Side-chain substitutions in a minibinder against a DUF86 protein

The target is a DUF86 domain-containing protein from Bacillota.

Target sequence: MVEEKLVRTKLKELRSYLNQLDKYQEITVEELENNLEQRWVIERGLQLSIQLVLDIGNHILSEEGITVNNYTGILKELGELEVIPPEFAKKIKGMAGFRNVLVHDYMEVDLELLVRVINNSLKDFKKFAQYILDYLNNN

Starting binder sequence: MTKEEYLAESARLYGMFGKRLKEIIAEARKTGDEEQFAMDVMENMYDFEETMQALTEKYEREAAQ

Co-folded model of the target and the binder:
């Protein structure tokens, strides 16, 4: 099983999505209200980025012999194993819930949430990716 | 619980989540504190996911009787 190669491939995909999302830095709610295609790209890019974070986390836990019953447990266990810093795990603990908001059929996705995430929170996805890369390089 | 009761409670929880999110956004507009915004959003998302999971598990357990 080519486990490290699989994780590195997923990290490349995550960085690709984050690079595309970076293009929307400084976007405004008004711009999103007027451009459905931009909304789709942002929502889908965030959804896929979160899914990659959870998939990478679950894969690492599986190799460590740990089974979690739900998505919220993935990030907690990564922190307990110190694959990512425990304080960082706490900071991003709601990421699984955010994914569910993005994939479920809501009557309205809050555009100000999307704008604020794009403008202020992509750094946490990038930090996660770096912590995973450091983990792979040291194990 | 019935399927109708489950769907009604789910809709209520989504509504509470959305109301909470609007409050978090309004506070961020007032303070400009983006780090606190991110923390509050993550807490709201975490609480919502745990609550919805508990509701779904209750429904599935009772439907399987």
């Amino acid at each position: 099983m080519v486990e490290e190669k699989l994780v590195r491939t997923k990290l490349k995909e995550l960085r690709s999505y984050l690079n595309q999302l970076d293009k929307y830095q400084e976007i405004t709610v008004e711009e999103l209200e007027n451009n459905l295609e931009q909304r789709w790209v942002i929502e889908r890019g965030l959804q896929l980025s979160i899914q990659l974070v959870l998939d990478i986390g679950n894969h690492i836990l599986s190799e460590e012999g740990i089974t979690v019953n739900n998505y919220t447990g993935i990030l907690k266990e990564l922190g307990e194993l110190e694959v990512i810093p425990p304080e960082f795990a706490k900071k991003i603990k709601g990421m699984a819930g955010f994914r569910n908001v993005l994939v479920h059929d809501y009557m309205e996705v809050d555009l100000e949430l999307l704008v604020r995430v794009i403008n202020n929170s992509l750094k946490d996805f990038k930090k996660f990716a770096q912590y995973i890369l450091d983990y792979l390089n040291n194990n | 619980m019935t399927k109708e009761e489950y769907l009604a409670e789910s809709a209520r929880l989504y509504g509470m989540f959305g109301k909470r999110l609007k409050e978090i956004i309004a506070e961020a507009r007032k303070t400009g504190d983006e780090e606190q915004f991110a923390m509050d959003v993550m807490e709201n998302m975490y609480d919502f996911e745990e609550t919805m999971q508990a509701l779904t598990e209750k429904y599935e357990r009772e439907a399987a009787q």

All structures and binding outcomes here are computational predictions, and none has been measured.

Would Q53->N, in the binder's second helix, disrupt binding to the target? No, it is predicted to enhance binding. Q53 rests against target N70, whereas N53 forms a hydrogen bond with target T72. Shortening the side chain by one carbon probably puts the amide in a better place to meet that threonine. The substitution is carried forward.

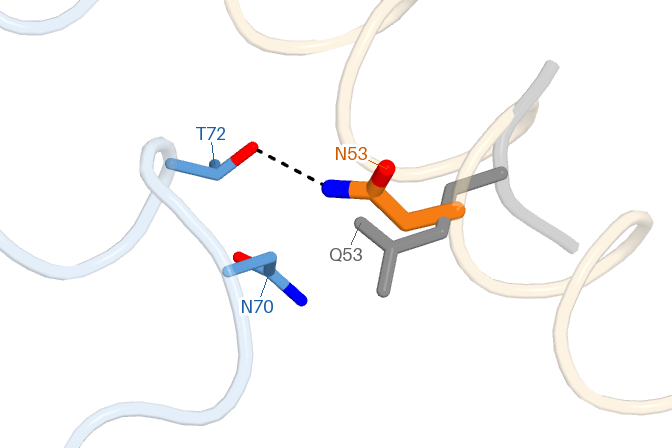
Q53->N beside target N70 and T72, with the old side chain gray, the new one orange and target residues blue. Each close-up shows one of several predicted models, with close polar atoms joined by dashes; some don't hold up in repeat predictions, and the text doesn't count them.

Is I25->R, in the first helix, positive, negative or null for predicted affinity? Strongly negative, most likely. Binder I25 lies against target D110 and E112, and although arginine might seem a natural partner for these acids, the variant cannot be placed reliably on the target. Perhaps a compact nonpolar shape matters more here than complementary charge.

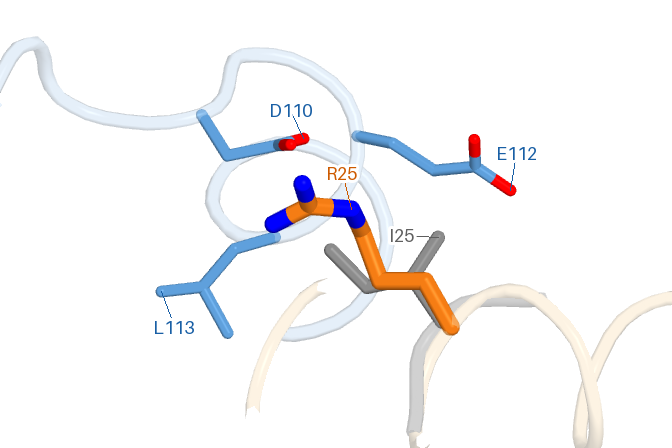
I25->R laid onto the earlier design's pose, near target D110, E112 and L113.

Do A28->E and E49->N together make this binder stickier? No, it is predicted to be far less sticky, and its bound position becomes uncertain. In the best design so far, A28 in the first helix only grazes target R116, while E49 in the second hydrogen-bonds to target N100 and contacts T72, A96 and G97. Either crowding at position 28 or losing the carboxylate at 49 could be responsible.

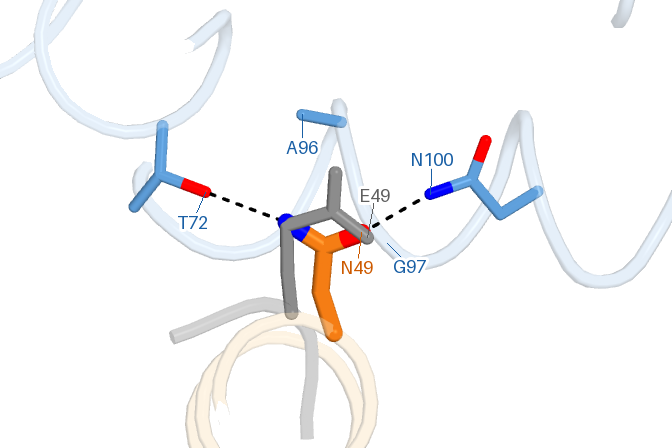
E49->N with target T72, A96, G97 and N100.

Is this binder improved by I25->M with M42->I? It appears not; predicted binding worsens sharply, and no dependable complex emerges. A branched side chain becomes a flexible one beside target D110 and E112, and the reverse happens in the second helix, where binder M42 meets target I92 and G94. Both sites stay hydrophobic, which suggests that shape matters at one or both.

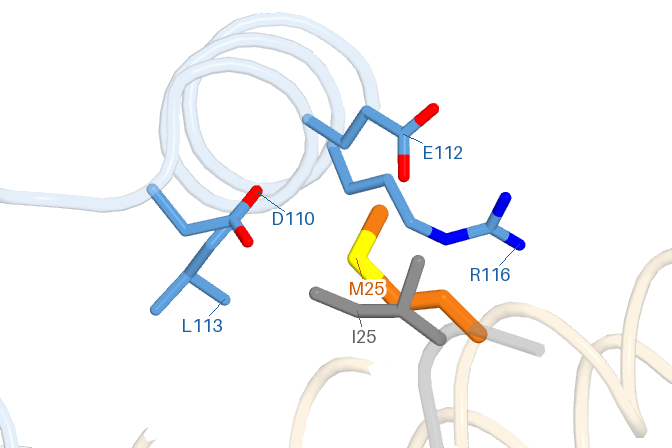
I25->M with target D110, E112, L113 and R116.

What happens to affinity when F37->Y and M45->F are introduced into the binder's second helix? Predicted affinity falls steeply. Binder F37 sits against target L113 and R116, and binder M45 covers target G94, G97, F98 and V101. The variant adds a hydroxyl at one site and a rigid ring at the other, but its placement is too uncertain to show which causes the trouble.

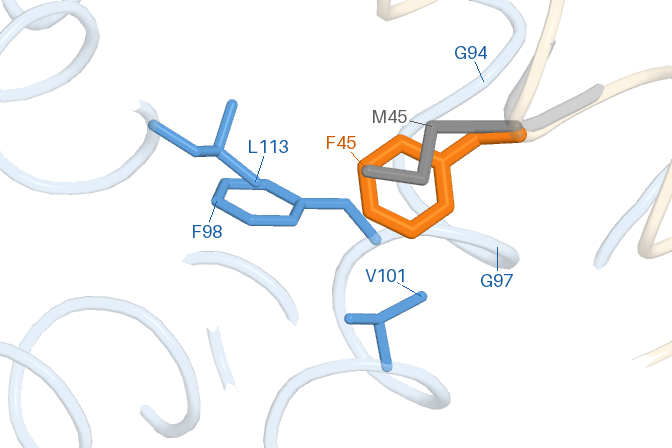
M45->F laid onto the earlier design's pose, with target G94, G97, F98, V101 and L113.

Is the N53->S variant better, worse or tied with the best design so far? Worse, by prediction. Serine gives up the hydrogen bond to target T72 and only brushes target N70, plausibly because it is too short. Binder E50 switches from simple contact with T72 to a hydrogen bond, apparently without making up the loss. N53 stays.

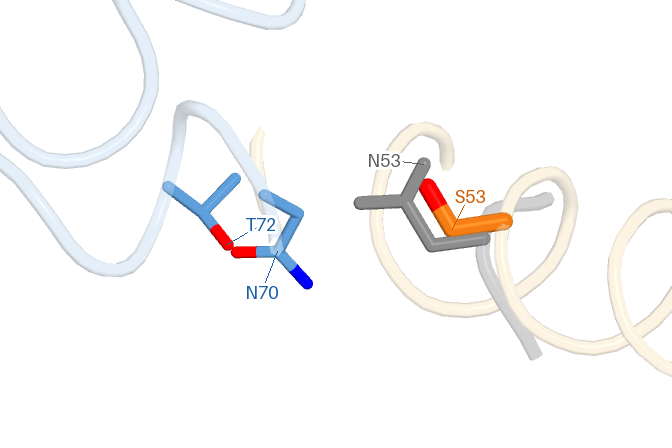
N53->S beside target N70 and T72.

Would Y14->F with E43->D disrupt binding? Yes, modelled binding weakens, and the bound arrangement is left in doubt. Y14, in the binder's first helix, hydrogen-bonds to target H104 and contacts Y106 and M107, while E43, in the second, forms a salt bridge with target K93. Phenylalanine lacks the hydroxyl and aspartate has less reach, so either substitution might cost a polar interaction.

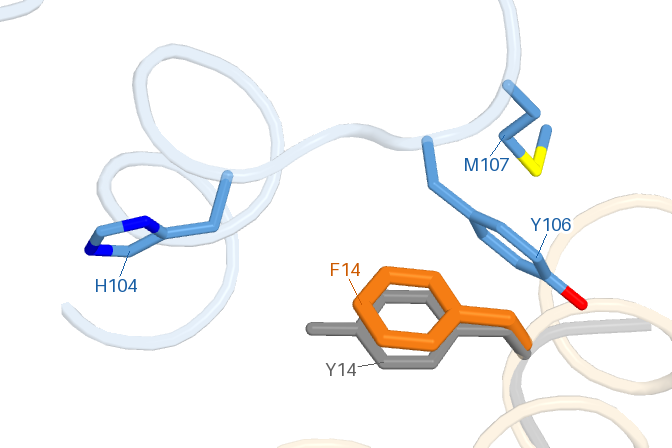
Y14->F with target H104, Y106 and M107.

How does Y46->Q rate for predicted affinity: positive, negative or null? Very negative, most likely. Binder Y46 extends from the second helix to lie against target T72 and K93, and with glutamine there the binder has no convincing placement. The broad ring probably offers those residues a surface that a flexible amide cannot supply.

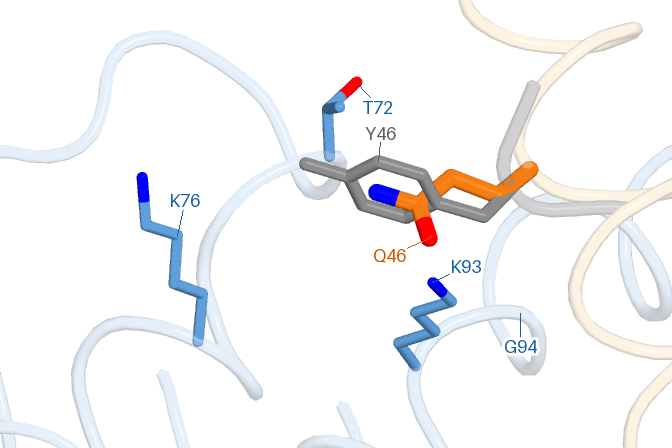
Y46->Q with target T72, K76, K93 and G94.

Does M42->W make this binder stickier to the target? No, it is expected to be much less sticky. Binder M42 fits against target I92 and G94, whereas the tryptophan variant yields no trustworthy bound structure. A rigid double ring may be too bulky so close to the target's backbone.

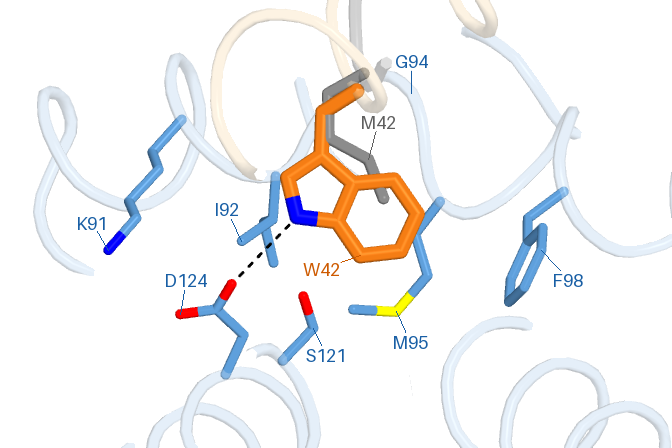
M42->W among target residues including K91, I92, G94, M95 and F98.

Is this binder improved by M45->F with E49->D? It appears so, as predicted binding strengthens. Binder F45 retains the methionine's contacts with target G94, G97, F98 and V101 and also reaches L113; the glycines plausibly leave room for a flat ring. Binder D49 keeps the hydrogen bond to target N100 and adds one to T72, though it leaves A96, and binder E50 loses contact with T72.

Both substitutions are carried forward, and neither can be credited alone. Since phenylalanine is acceptable at 45 here, the earlier loss with F37->Y and M45->F may reflect the tyrosine or that particular combination.

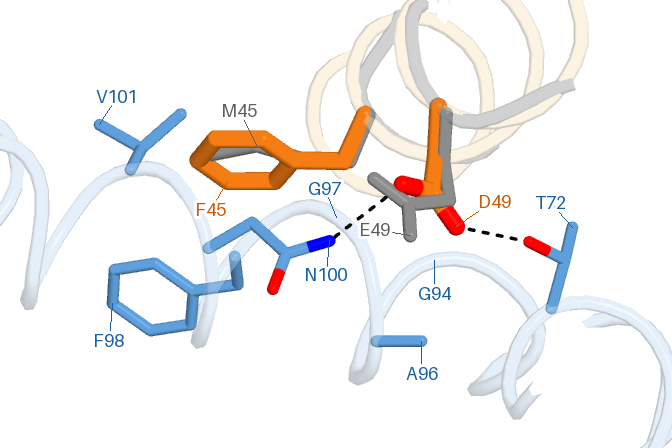
M45->F and E49->D with target T72, G94, A96, G97, F98, N100 and V101.

What happens to affinity when F48->M is introduced into the second helix? Computed affinity rises. Binder F48 contacts target V101, while M48 reaches both V101 and G97, perhaps because a flexible chain settles more easily beside the binder's new F45 ring. The gain comes even though binder Y14 loses its contacts with target H104 and M107. M48 joins the best design so far.

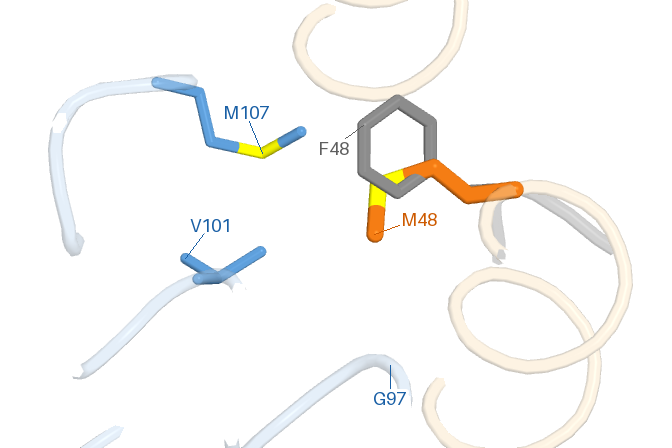
F48->M with target G97, V101 and M107.

Which tag fits the M42->F variant: better, worse or tie? Worse, as modelled. Binder M42 now nestles among target K91, I92, G94, M95 and F98, and phenylalanine loses K91 and I92. Together with the tryptophan variant, and less directly the isoleucine one, this suggests that the site prefers a slender, unbranched chain.

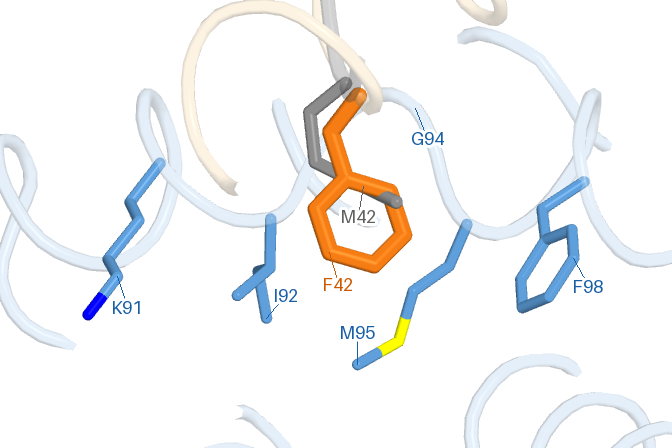
M42->F with target K91, I92, G94, M95 and F98.

Would F37->L disrupt binding to the target? Yes, binding is predicted to suffer. Leucine still meets target R116 but no longer L113. Nearby, binder R29 and E34 lose close packing with target E112 and N120, respectively. The larger ring seems necessary to span this patch and may help seat its neighbors.

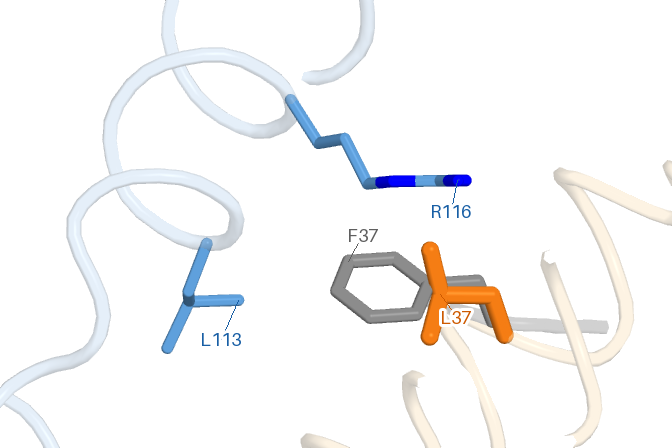
F37->L beside target L113 and R116.

Is E34->D, in the second helix, positive, negative or null for computed affinity? Null, most likely. Aspartate preserves the salt bridge to target R116 and contact with target N120, but drops the hydrogen bond to N120. That bond therefore seems to add little while the charge pair survives. E34 is retained.

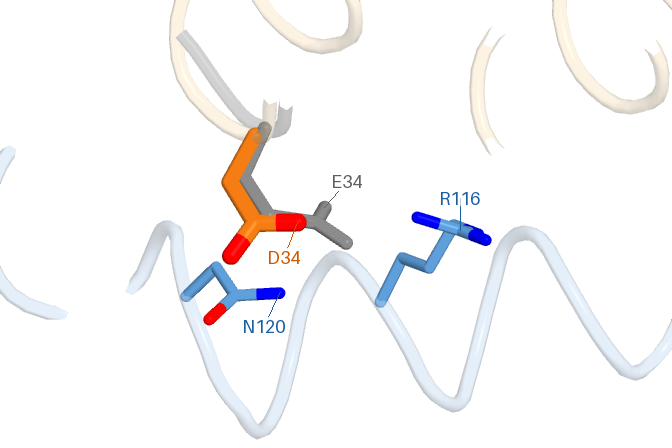
E34->D beside target R116 and N120.

Does L21->V make this binder stickier? No, it is predicted to be about equally sticky. L21, in the binder's first helix, only skims target M107 and L113, and valine skims L113 alone. There is apparently little contact to lose by shrinking this side chain, and L21 stays.

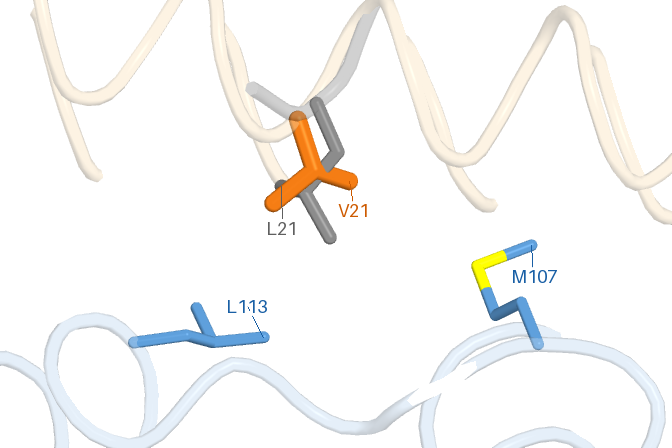
L21->V near target M107 and L113.

Is this binder improved by E35->D, in the second helix? It appears not; predicted binding hardly changes. Binder E35 forms a salt bridge with target K91, while the shorter D35 makes no consistent contact. The bridge may be worth little because water competes for both charges. E35 is kept.

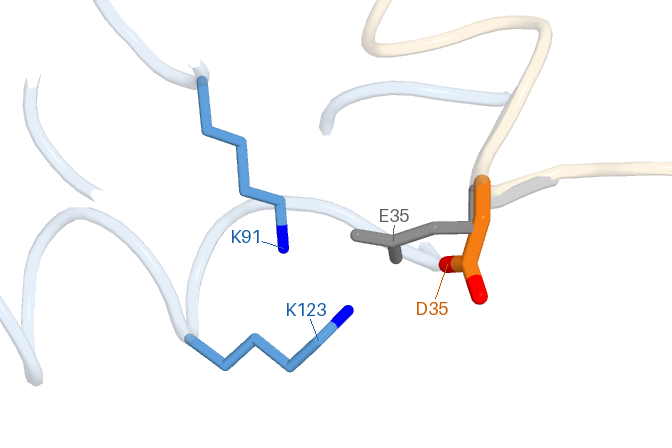
E35->D near target K91 and K123.

What happens to affinity when V41->N is introduced into the second helix? Modelled affinity falls. Binder V41 presses against target L113, which asparagine scarcely reaches. Placing a polar amide beside leucine probably sacrifices a useful hydrophobic contact, and renewed contact between binder Y14 and target M107 does not compensate.

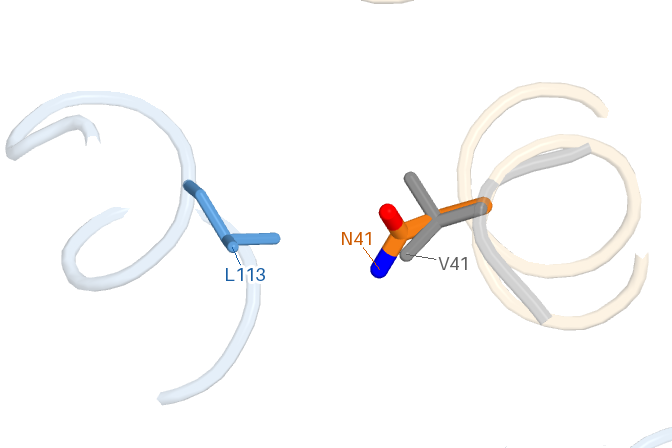
V41->N beside target L113.

The best design overall carries M45->F, F48->M, E49->D and Q53->N. It is predicted to bind far better than the starting design, with a confidently modelled interface.

Final binder sequence: MTKEEYLAESARLYGMFGKRLKEIIAEARKTGDEEQFAMDVMENFYDMDETMNALTEKYEREAAQ

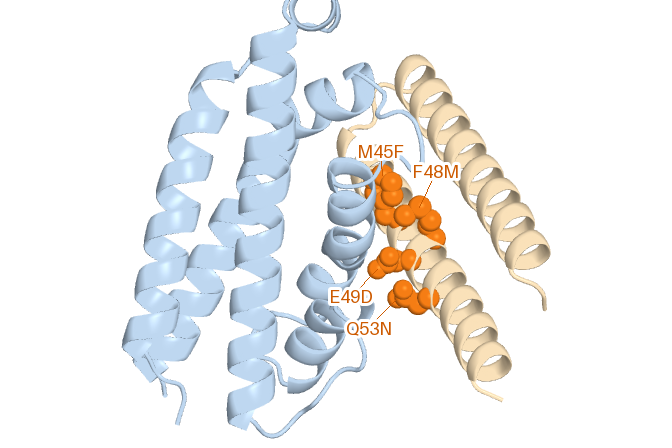
The final complex, with the target pale blue, the binder pale orange and side chains that differ from the start as orange spheres.

The predictions favor a binder whose second helix presents a closely fitted hydrophobic face. That means F37 and V41 against target L113, flexible methionines at 42 and 48, F45 over target G94 and G97, and Y46 against target T72 and K93. Beside this face they favor the short polar side chains D49 and N53, which both hydrogen-bond to target T72, with D49 also reaching target N100. The evidence for F45 and D49 applies to them as a pair.

Elsewhere on the binder, the predictions support keeping I25 and, less certainly, Y14 and E43, while positions 21, 34 and 35 each tolerate a shorter side chain of the same kind. They disfavor arginine at 25, leucine at 37, asparagine at 41, aromatic rings at 42, glutamine at 46 and serine at 53.